# Minibinder substitutions against UPF0225 protein KR76_11845

The target was the Actinomycetes UPF0225 protein KR76_11845, possibly a single domain of it.

Target sequence: MPEPASPARPACPCDSGRTYDDCCRPFHRSPGSAPTAEELMRSRYSAFVKGLASYLLHTWHPATRPASLELDDRIRWTGLEVLGAEGGGIGEKRGVVEFLAHHDLDGVPGALHEVSRFRRQGEMWLYVRGKARWSRATSPPIVDK

Starting binder: QEEEDEDEDEDEDEIVLPQQAALLFLAQLRLILAATDNDNTILLLMRRFAERLRRRGILNDEEVSRVMRFIRRMLRRRR

Modelled complex:
């Protein structure tokens, strides 16, 4: 007799190595609860993957927040690598997180290299702005198979 | 602080844009650079693309100006 399904818990899209339920889902359920800038950044990446536009707007600093946010469904986010973080710890007011956000746009793989700034307003970490780096290495290399 | 915006645009290899806007803009720039070496054509096509993103609300007016400045700097440097 098959046991009632014990569904595999999905991995968190932010590639932390934890399940979504144990990583970003609590922050999505309670916007403003991420305790560090890196956790906020990971939760915003997962929100892009899951199409949670209202979460993205809610965690955006009011000084830079767009009036509305339509997510472009041609973008498929395929992975995240956090390269480093400066500041942004518990009790701090400013943080910077550098990362690679892997994606597929209309079938073309690529990566966004960004340094994002965060500020804590009250108890809530908020995304302020990102600085994207551009490289002439334009297409992902086609790996010879 | 108000000075943050000026500092964010000083590096010629970097541009300040939200994540989705940065992805779409840089991907299109890569496509156009792969298709042509003509600076005037690159500028024309990228301006049309940036205006399309502005009409969609993905870029605001300041960000359109920022992306066009970025492209002009990039083109000058590669000469």

All structures and binding effects described here were computed, not measured.

Round 1. Glutamine 19 and leucine 24, in the binder's first helix, both went to glycine. Gln19 had touched the target's Phe48, Leu112 and Tyr127 and hydrogen-bonded to Glu114, while Leu24 lay against its Asp72, Ile75 and Leu105. The variant was expected to be a far weaker binder than the starting design. No reliable complex emerged, probably because glycine removes packing and loosens helices.

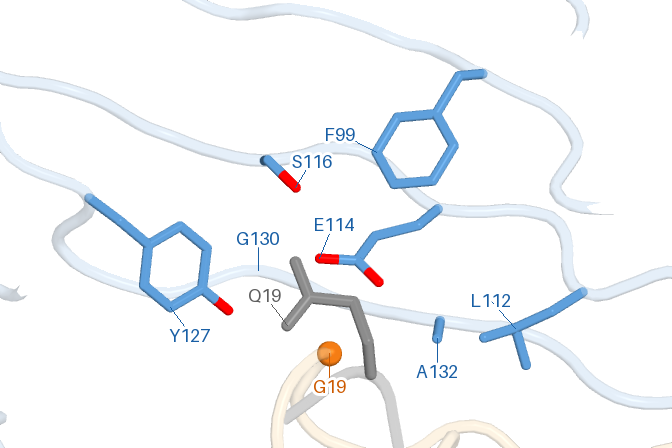
Glutamine 19 to glycine near the target's Leu112, Glu114 and Tyr127, with the old side chain gray, the new residue orange and target residues blue. In every panel, a dashed line is a polar contact in that particular model; the text follows the consensus of the predictions, so the two can differ.

Round 2. The substitutions were glutamate 4 to valine, valine 16 to tyrosine, leucine 23 to valine and arginine 30 to lysine. On the target, the loop residue Glu4 had paired with Arg119, and the strand residue Val16 had touched Arg129 and Lys131. Leu23 met Ile75, Trp77, His103 and Leu105, and Arg30 grazed Trp134. This design came out ahead in the prediction and became the running best. Val4 touched the target's Ala63, Tyr16 added Gly130, Val23 exchanged Leu105 for Leu112, and Lys30 settled against Trp134. Closer packing may explain the gain, though no substitution was tested alone.

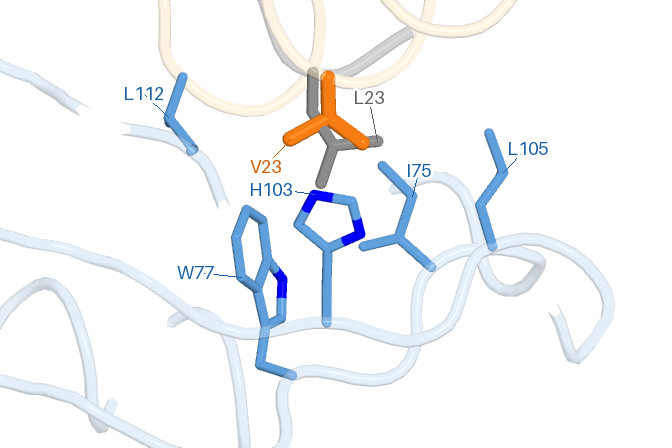
Leucine 23 to valine among the target's Ile75, Trp77, His103 and Leu112.

Round 3. Lysine 30 went to arginine and phenylalanine 70, in the third helix, to threonine. Both had rested on the target's Trp134. The calculation strongly disfavored the pair. Neither replacement held that tryptophan, and although the binder's Met74 moved against it, losing the aromatic packing of Phe70 was a likely cost.

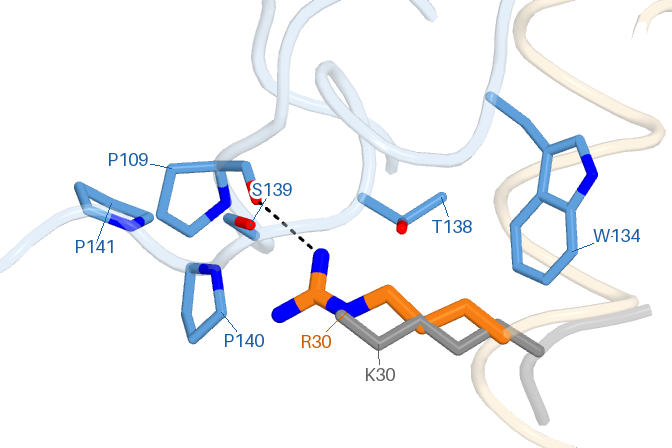
Lysine 30 to arginine near the target's Pro109, Trp134 and Thr138.

Round 4. Glutamate 3 went to glutamine, leucine 17 to methionine, isoleucine 58 to valine and phenylalanine 70 to histidine. Of the loop residues, Glu3 had no lasting contact, Leu17 bonded backbone to backbone with the target's Gly130, and Ile58 brushed its Glu70 and Asp72. Phe70 lay on its Trp134. The variant fell far behind in the prediction. The backbone bond survived and His70 still reached Trp134, but the binder's Lys30 and Leu33 left that ring. A more polar neighbor may have unsettled the cluster.

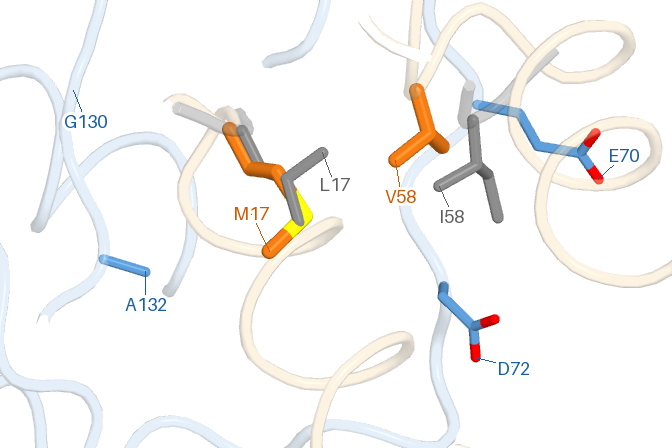
Leucine 17 to methionine and isoleucine 58 to valine, with the target's Gly130, Glu70 and Asp72.

Round 5. In the first helix, alanine 22 became asparagine and leucine 26 became tryptophan. Ala22 had skimmed the target's Leu112 and Ala132, and Leu26 had touched its Trp134. A much weaker binder was expected. Both larger residues packed against those partners, but the binder's Val23 lost Leu112, and its Leu29 and Leu33 lost Trp134, which suggests crowding.

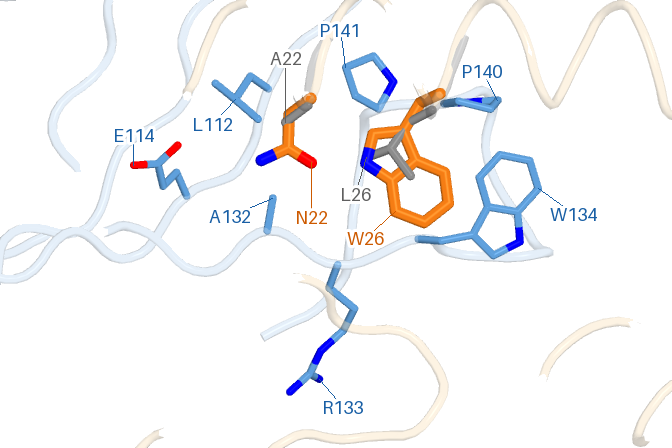
Leucine 26 to tryptophan and alanine 22 to asparagine beside the target's Trp134, Leu112 and Ala132.

Round 6. The substitutions were glutamate 14 to arginine, tyrosine 16 to alanine, lysine 30 to arginine and arginine 56 to lysine. On the target, the strand's Glu14 had formed salt bridges with Lys131 and Arg133, Tyr16 had covered Arg129 through Lys131, Lys30 had touched Trp134, and the second helix's Arg56 had paired with Asp72. The prediction was about level with the running best, which was kept. Those salt bridges disappeared and Ala16 retained only Arg129, while Arg30 touched Trp134 and hydrogen-bonded to the target's Ser139. The bridges therefore seemed dispensable, unless the new bond compensated. Tolerance of Arg30 also cast suspicion on Thr70 in round 3.

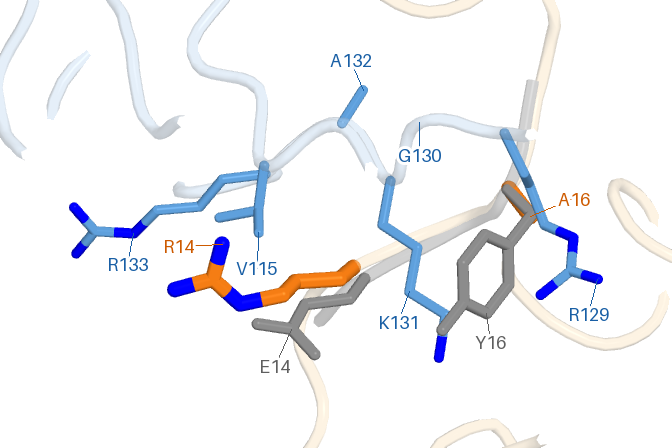
Glutamate 14 to arginine and tyrosine 16 to alanine along the target's Arg129, Lys131 and Arg133.

Round 7. Glutamine 20 went to histidine and methionine 74 to phenylalanine. Gln20, in the first helix, had touched the target's Leu71 and hydrogen-bonded to the backbone of Glu70 and Asp72. Met74, in the third, had grazed its Trp134. The variant was heavily disfavored by the calculation. His20 made only glancing contacts, perhaps because a ring cannot reproduce the amide's bonding geometry. Phe74 reached Trp134, but the binder's Lys30 and Leu33 lost it.

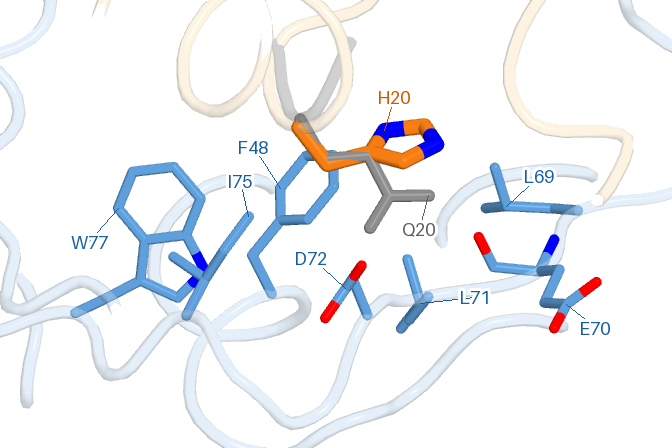
Glutamine 20 to histidine beside the target's Glu70, Leu71 and Asp72.

Round 8. Glutamate 3 became tryptophan, leucine 17 tyrosine, alanine 22 serine and leucine 24 arginine. Glu3 had been free of steady contacts, while Leu17 bonded to the target's Gly130, Ala22 skimmed Leu112 and Ala132, and Leu24 met Asp72, Ile75 and Leu105. Predicted binding was far weaker. No dependable pose was found, though placing a charge against Ile75 and Leu105 was one plausible cause.

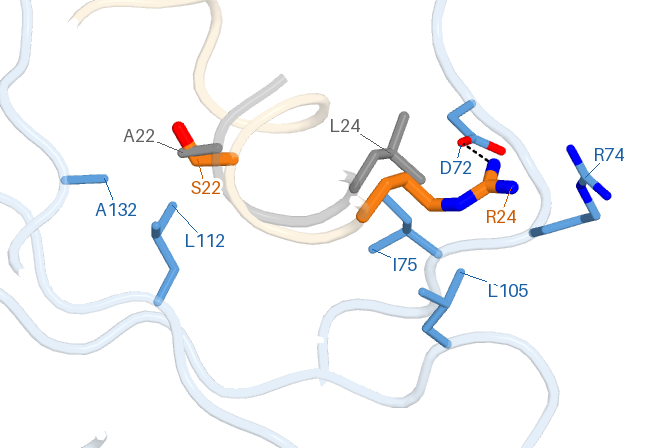
Leucine 24 to arginine and alanine 22 to serine near the target's Ile75, Leu105 and Leu112.

Round 9. The substitutions were glutamate 14 to phenylalanine, leucine 17 to histidine, proline 18 to isoleucine and glutamine 19 to tyrosine. Running from strand to helix, these had engaged the target's Lys131 and Arg133, Gly130, Trp60, and the pocket around Phe48, respectively. The design came out far behind in the prediction. It could not be placed with confidence, possibly because losing proline and adding bulk distorted the turn into the helix.

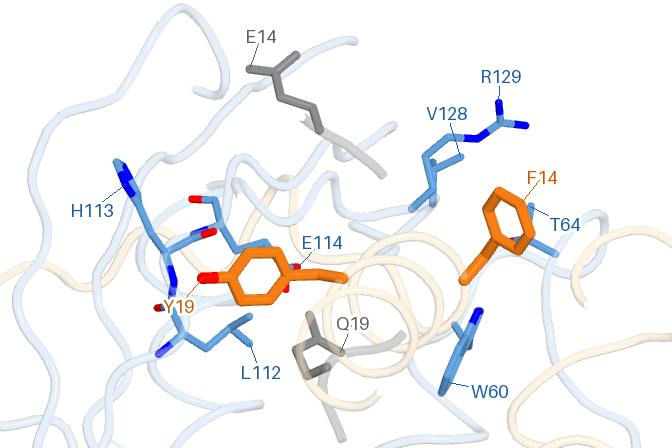
Glutamine 19 to tyrosine and glutamate 14 to phenylalanine, overlaid on the earlier pose near the target's Trp60, Glu114 and Arg129.

Round 10. Glutamate 2 went to alanine, aspartate 9 to phenylalanine, glutamate 14 to arginine and phenylalanine 70 to aspartate. Glu2 had no regular partner. Asp9, in the opening loop, and Glu14 had paired with the target's Lys131, Glu14 also with Arg133, and Phe70 had touched Trp134. The calculation disfavored this set by a wide margin. No trustworthy complex formed. Since Arg14 had been tolerated in round 6, a charge in the Trp134 cluster was a likelier cause.

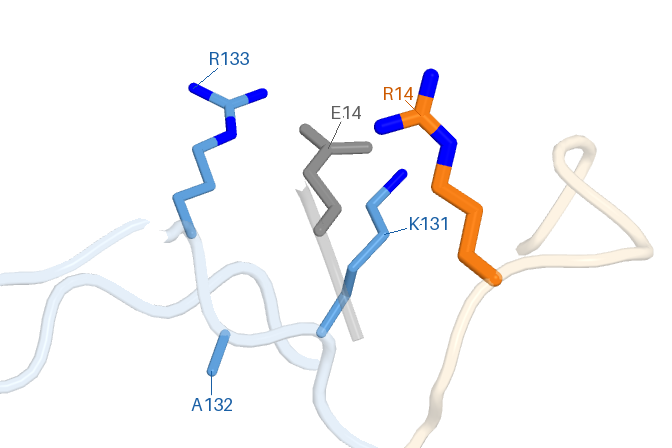
Glutamate 14 to arginine, overlaid on the earlier pose beside the target's Lys131 and Arg133.

Round 11. Glutamate 14, paired with the target's Lys131 and Arg133, became aspartate, and leucine 26, on its Trp134, became isoleucine. The result was expected to be a weaker binder. The salt bridges and tryptophan contact persisted, but the binder's Gln19 lost the target's Glu114 and Tyr127. The local contacts did not explain that shift.

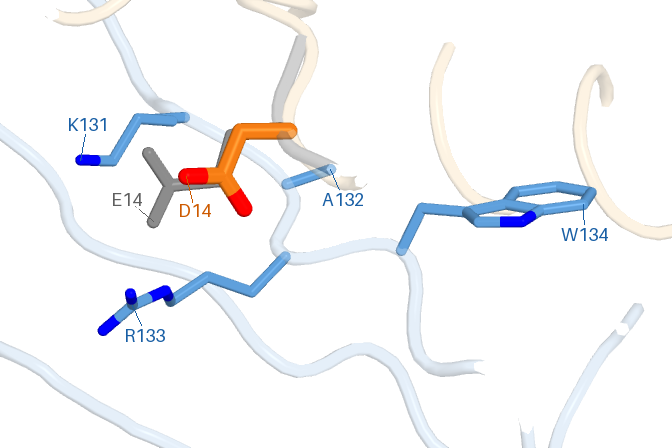
Glutamate 14 to aspartate beside the target's Lys131 and Arg133.

Round 12. Glutamate 10 went to valine and glutamine 19 to methionine. Glu10, in the opening loop, had no stable contact. Gln19 had touched the target's Phe48, Leu112 and Tyr127 and bonded to Glu114. The calculation favored this design, and it became the running best. Val10 lay against the target's Lys131, and Met19 gave up the hydrogen bond to sit among Tyr45, Phe48, Trp77, Phe99 and Leu112. A flexible, nonpolar chain probably suited this aromatic pocket better than an amide, although Val10 may have contributed.

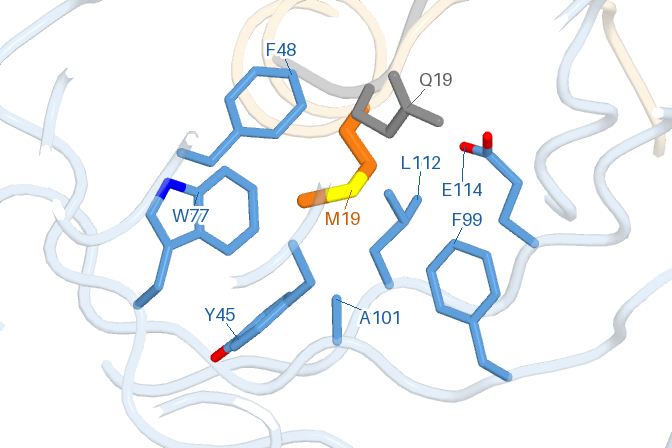
Glutamine 19 to methionine among the target's Tyr45, Phe48, Trp77, Phe99 and Leu112.

Round 13. Aspartate 13 and leucine 17, flanking the binder's strand, both became asparagine. Their backbones had bonded to the target's Trp134 and Gly130, respectively. The variant trailed the running best badly in the prediction. The pose shifted, both bonds were lost, and the binder's Ile15 paired with the target's Gly130 instead of Ala132. The strand had apparently slipped out of register.

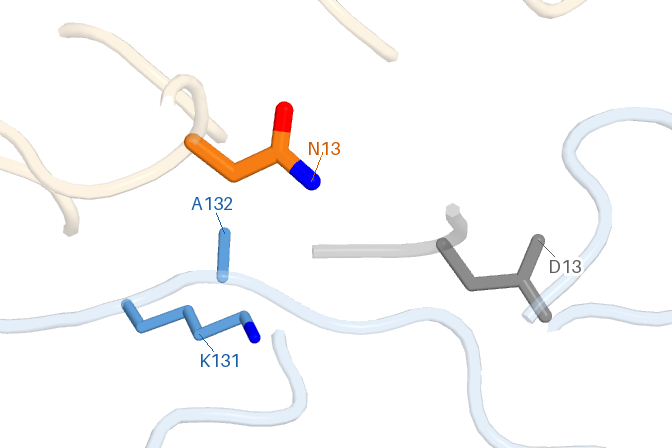
Aspartate 13 to asparagine near the target's Lys131 and Ala132, with the old binder overlaid on the new pose.

Round 14. Tyrosine 16 went to glutamate and valine 23 to glutamine. Tyr16 had covered the target's Arg129 through Lys131, and Val23 had nestled among its Ile75, Trp77, His103 and Leu112. Much weaker binding was predicted. No reliable pose remained, and burying an amide in that largely nonpolar patch could have been costly.

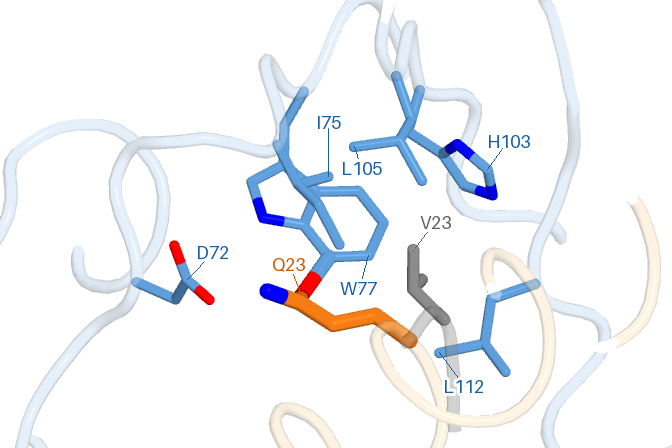
Valine 23 to glutamine near the target's Ile75, Trp77, His103 and Leu112.

Round 15. Tyrosine 16, on the target's Arg129 through Lys131, again became glutamate, now with lysine 30, on its Trp134, changed to phenylalanine. The pair was strongly disfavored by the calculation. Again the binder could not be confidently placed. Glu16 was common to both rounds and therefore suspect despite its basic neighbors, but it was never tested alone.

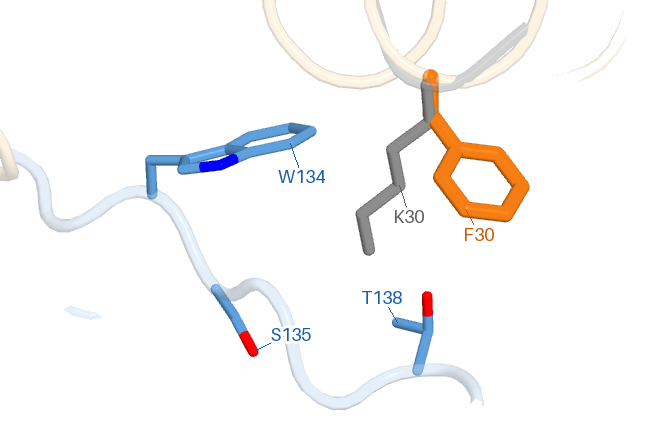
Lysine 30 to phenylalanine, overlaid on the earlier pose beside the target's Trp134 and Thr138.

Round 16. Leucine 17 and valine 23 went to serine, leucine 29 to methionine and arginine 56 to aspartate. On the target, Leu17 had bonded to Gly130, Val23 had occupied the Ile75 and Trp77 patch, Leu29 had touched Trp134, and Arg56 had paired with Glu70 and Asp72. A far weaker binder was expected. In a different pose, Ser17 touched the target's Trp60, Ser23 only grazed its patch, and Met29 and Asp56 made no lasting contact. Lost nonpolar packing and repulsion between acids may both have mattered.

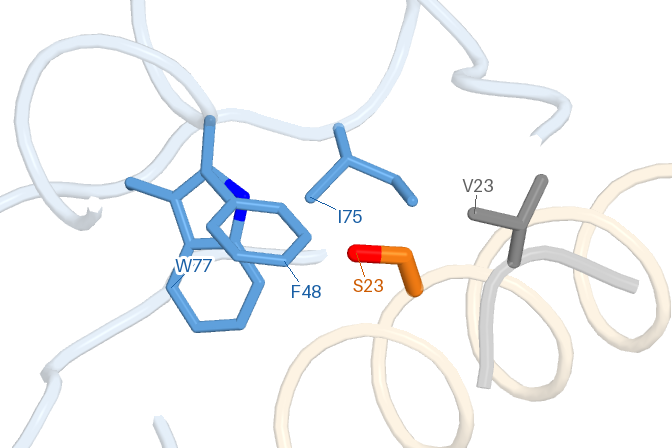
Valine 23 to serine near the target's Ile75 and Trp77, with the old binder overlaid on the new pose.

Round 17. Tyrosine 16 became leucine and glutamine 20 became lysine. Tyr16 had covered the target's Arg129 through Lys131, while Gln20 touched Phe48 and Leu71 and bonded to the Glu70 and Asp72 backbone. The design finished far behind in the prediction. Leu16 kept only Lys131, and Lys20 lost the bonds, as histidine had. With even alanine tolerated at 16 in round 6, the missing amide seemed the likelier cause.

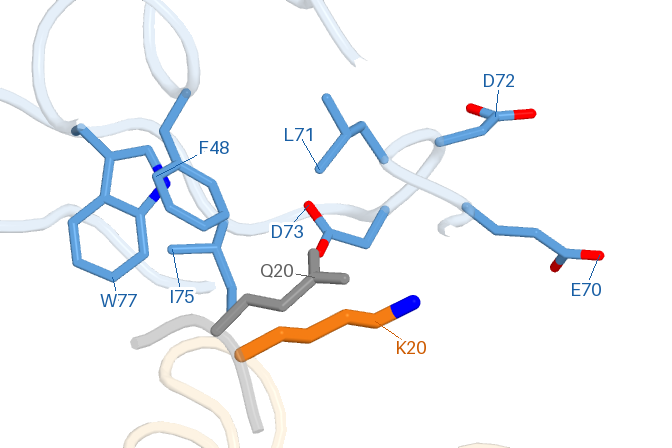
Glutamine 20 to lysine beside the target's Glu70, Leu71 and Asp72.

Round 18. The substitutions were aspartate 13 to asparagine, tyrosine 16 to threonine, methionine 19 to arginine and leucine 24 to proline. These had engaged the target's Trp134 backbone, Arg129 through Lys131, aromatic pocket, and Ile75 and Leu105 patch, respectively. The calculation heavily disfavored the variant. Asn13 kept its backbone bond, hinting that Asn17 had driven the slip in round 13. Thr16 retained only Arg129, Arg19 paired with the target's Glu114 but lost Tyr45, and Pro24 made little contact. A buried charge and a helix-breaking proline were both plausible costs.

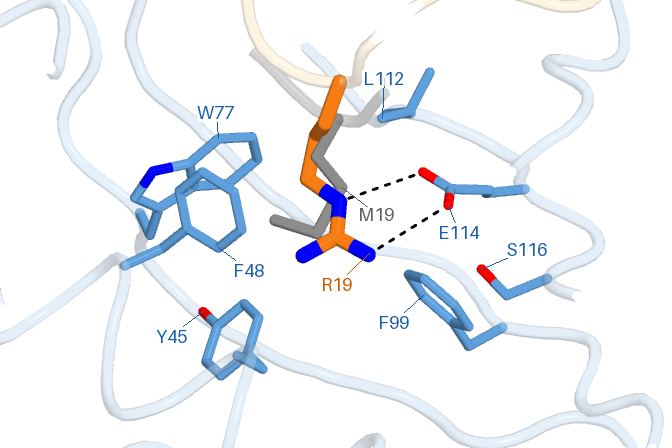
Methionine 19 to arginine among the target's Phe48, Trp77, Phe99 and Glu114.

Round 19. Aspartate 9 went to valine, leucine 17 to serine, methionine 19 to tyrosine and arginine 78 to serine. Asp9 and Leu17 had made backbone hydrogen bonds to the target's Lys131 and Gly130, Met19 had filled its aromatic pocket, and Arg78, in the third helix, had no steady partner. The variant was expected to bind much more weakly. Val9 lost its contact, Ser17 kept its bond and Ser78 stayed free. Tyr19 entered the pocket but missed the target's Tyr45, and the binder's Ala22 and Lys30 lost their packing, so the rigid ring may have fitted poorly.

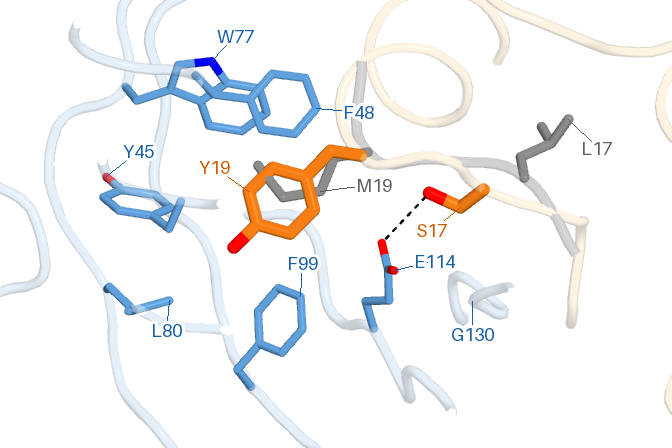
Methionine 19 to tyrosine and leucine 17 to serine, with the target's Tyr45, Phe48, Trp77 and Gly130.

The best design overall came from round 12 and retained the substitutions of round 2. It was expected to be a stronger binder than the start, with a confidently modelled interface.

Final binder: QEEVDEDEDVDEDEIYLPMQAAVLFLAQLKLILAATDNDNTILLLMRRFAERLRRRGILNDEEVSRVMRFIRRMLRRRR

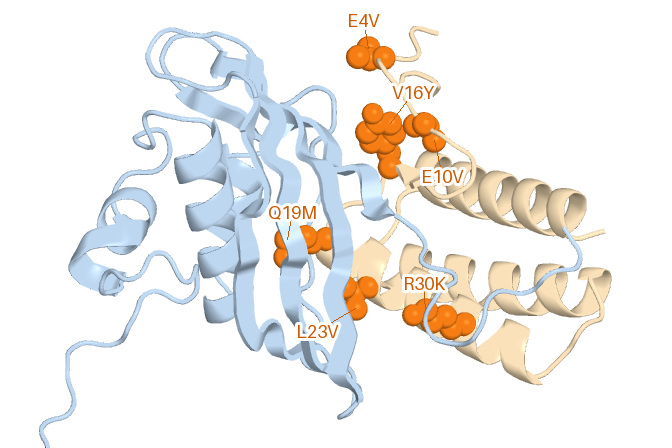
The final complex, with the target pale blue, the binder pale orange and side chains that differ from the start as orange spheres.

Because substitutions came in groups, preferences at single positions remain inferences. The predictions favored a binder whose residues 13 to 17 paired by backbone with the target's Gly130 to Trp134, with Leu17 and Pro18 leading into the helix. That helix did best with flexible, nonpolar methionine at 19 in the aromatic pocket, glutamine at 20 for the backbone of the target's Glu70 and Asp72, small alanine at 22, and aliphatic Val23 and Leu24 against the target's Ile75 patch. The binder's Leu26, Leu29, Lys30, Leu33 and Phe70 enclosed the target's Trp134, while salt bridges from positions 14 and 56 appeared less important. The predictions argued against glycine or proline within the first helix, polar residues at 23, 24 or 70, a charge or ring at 19, glutamate at 16, and extra bulk around the target's Trp134.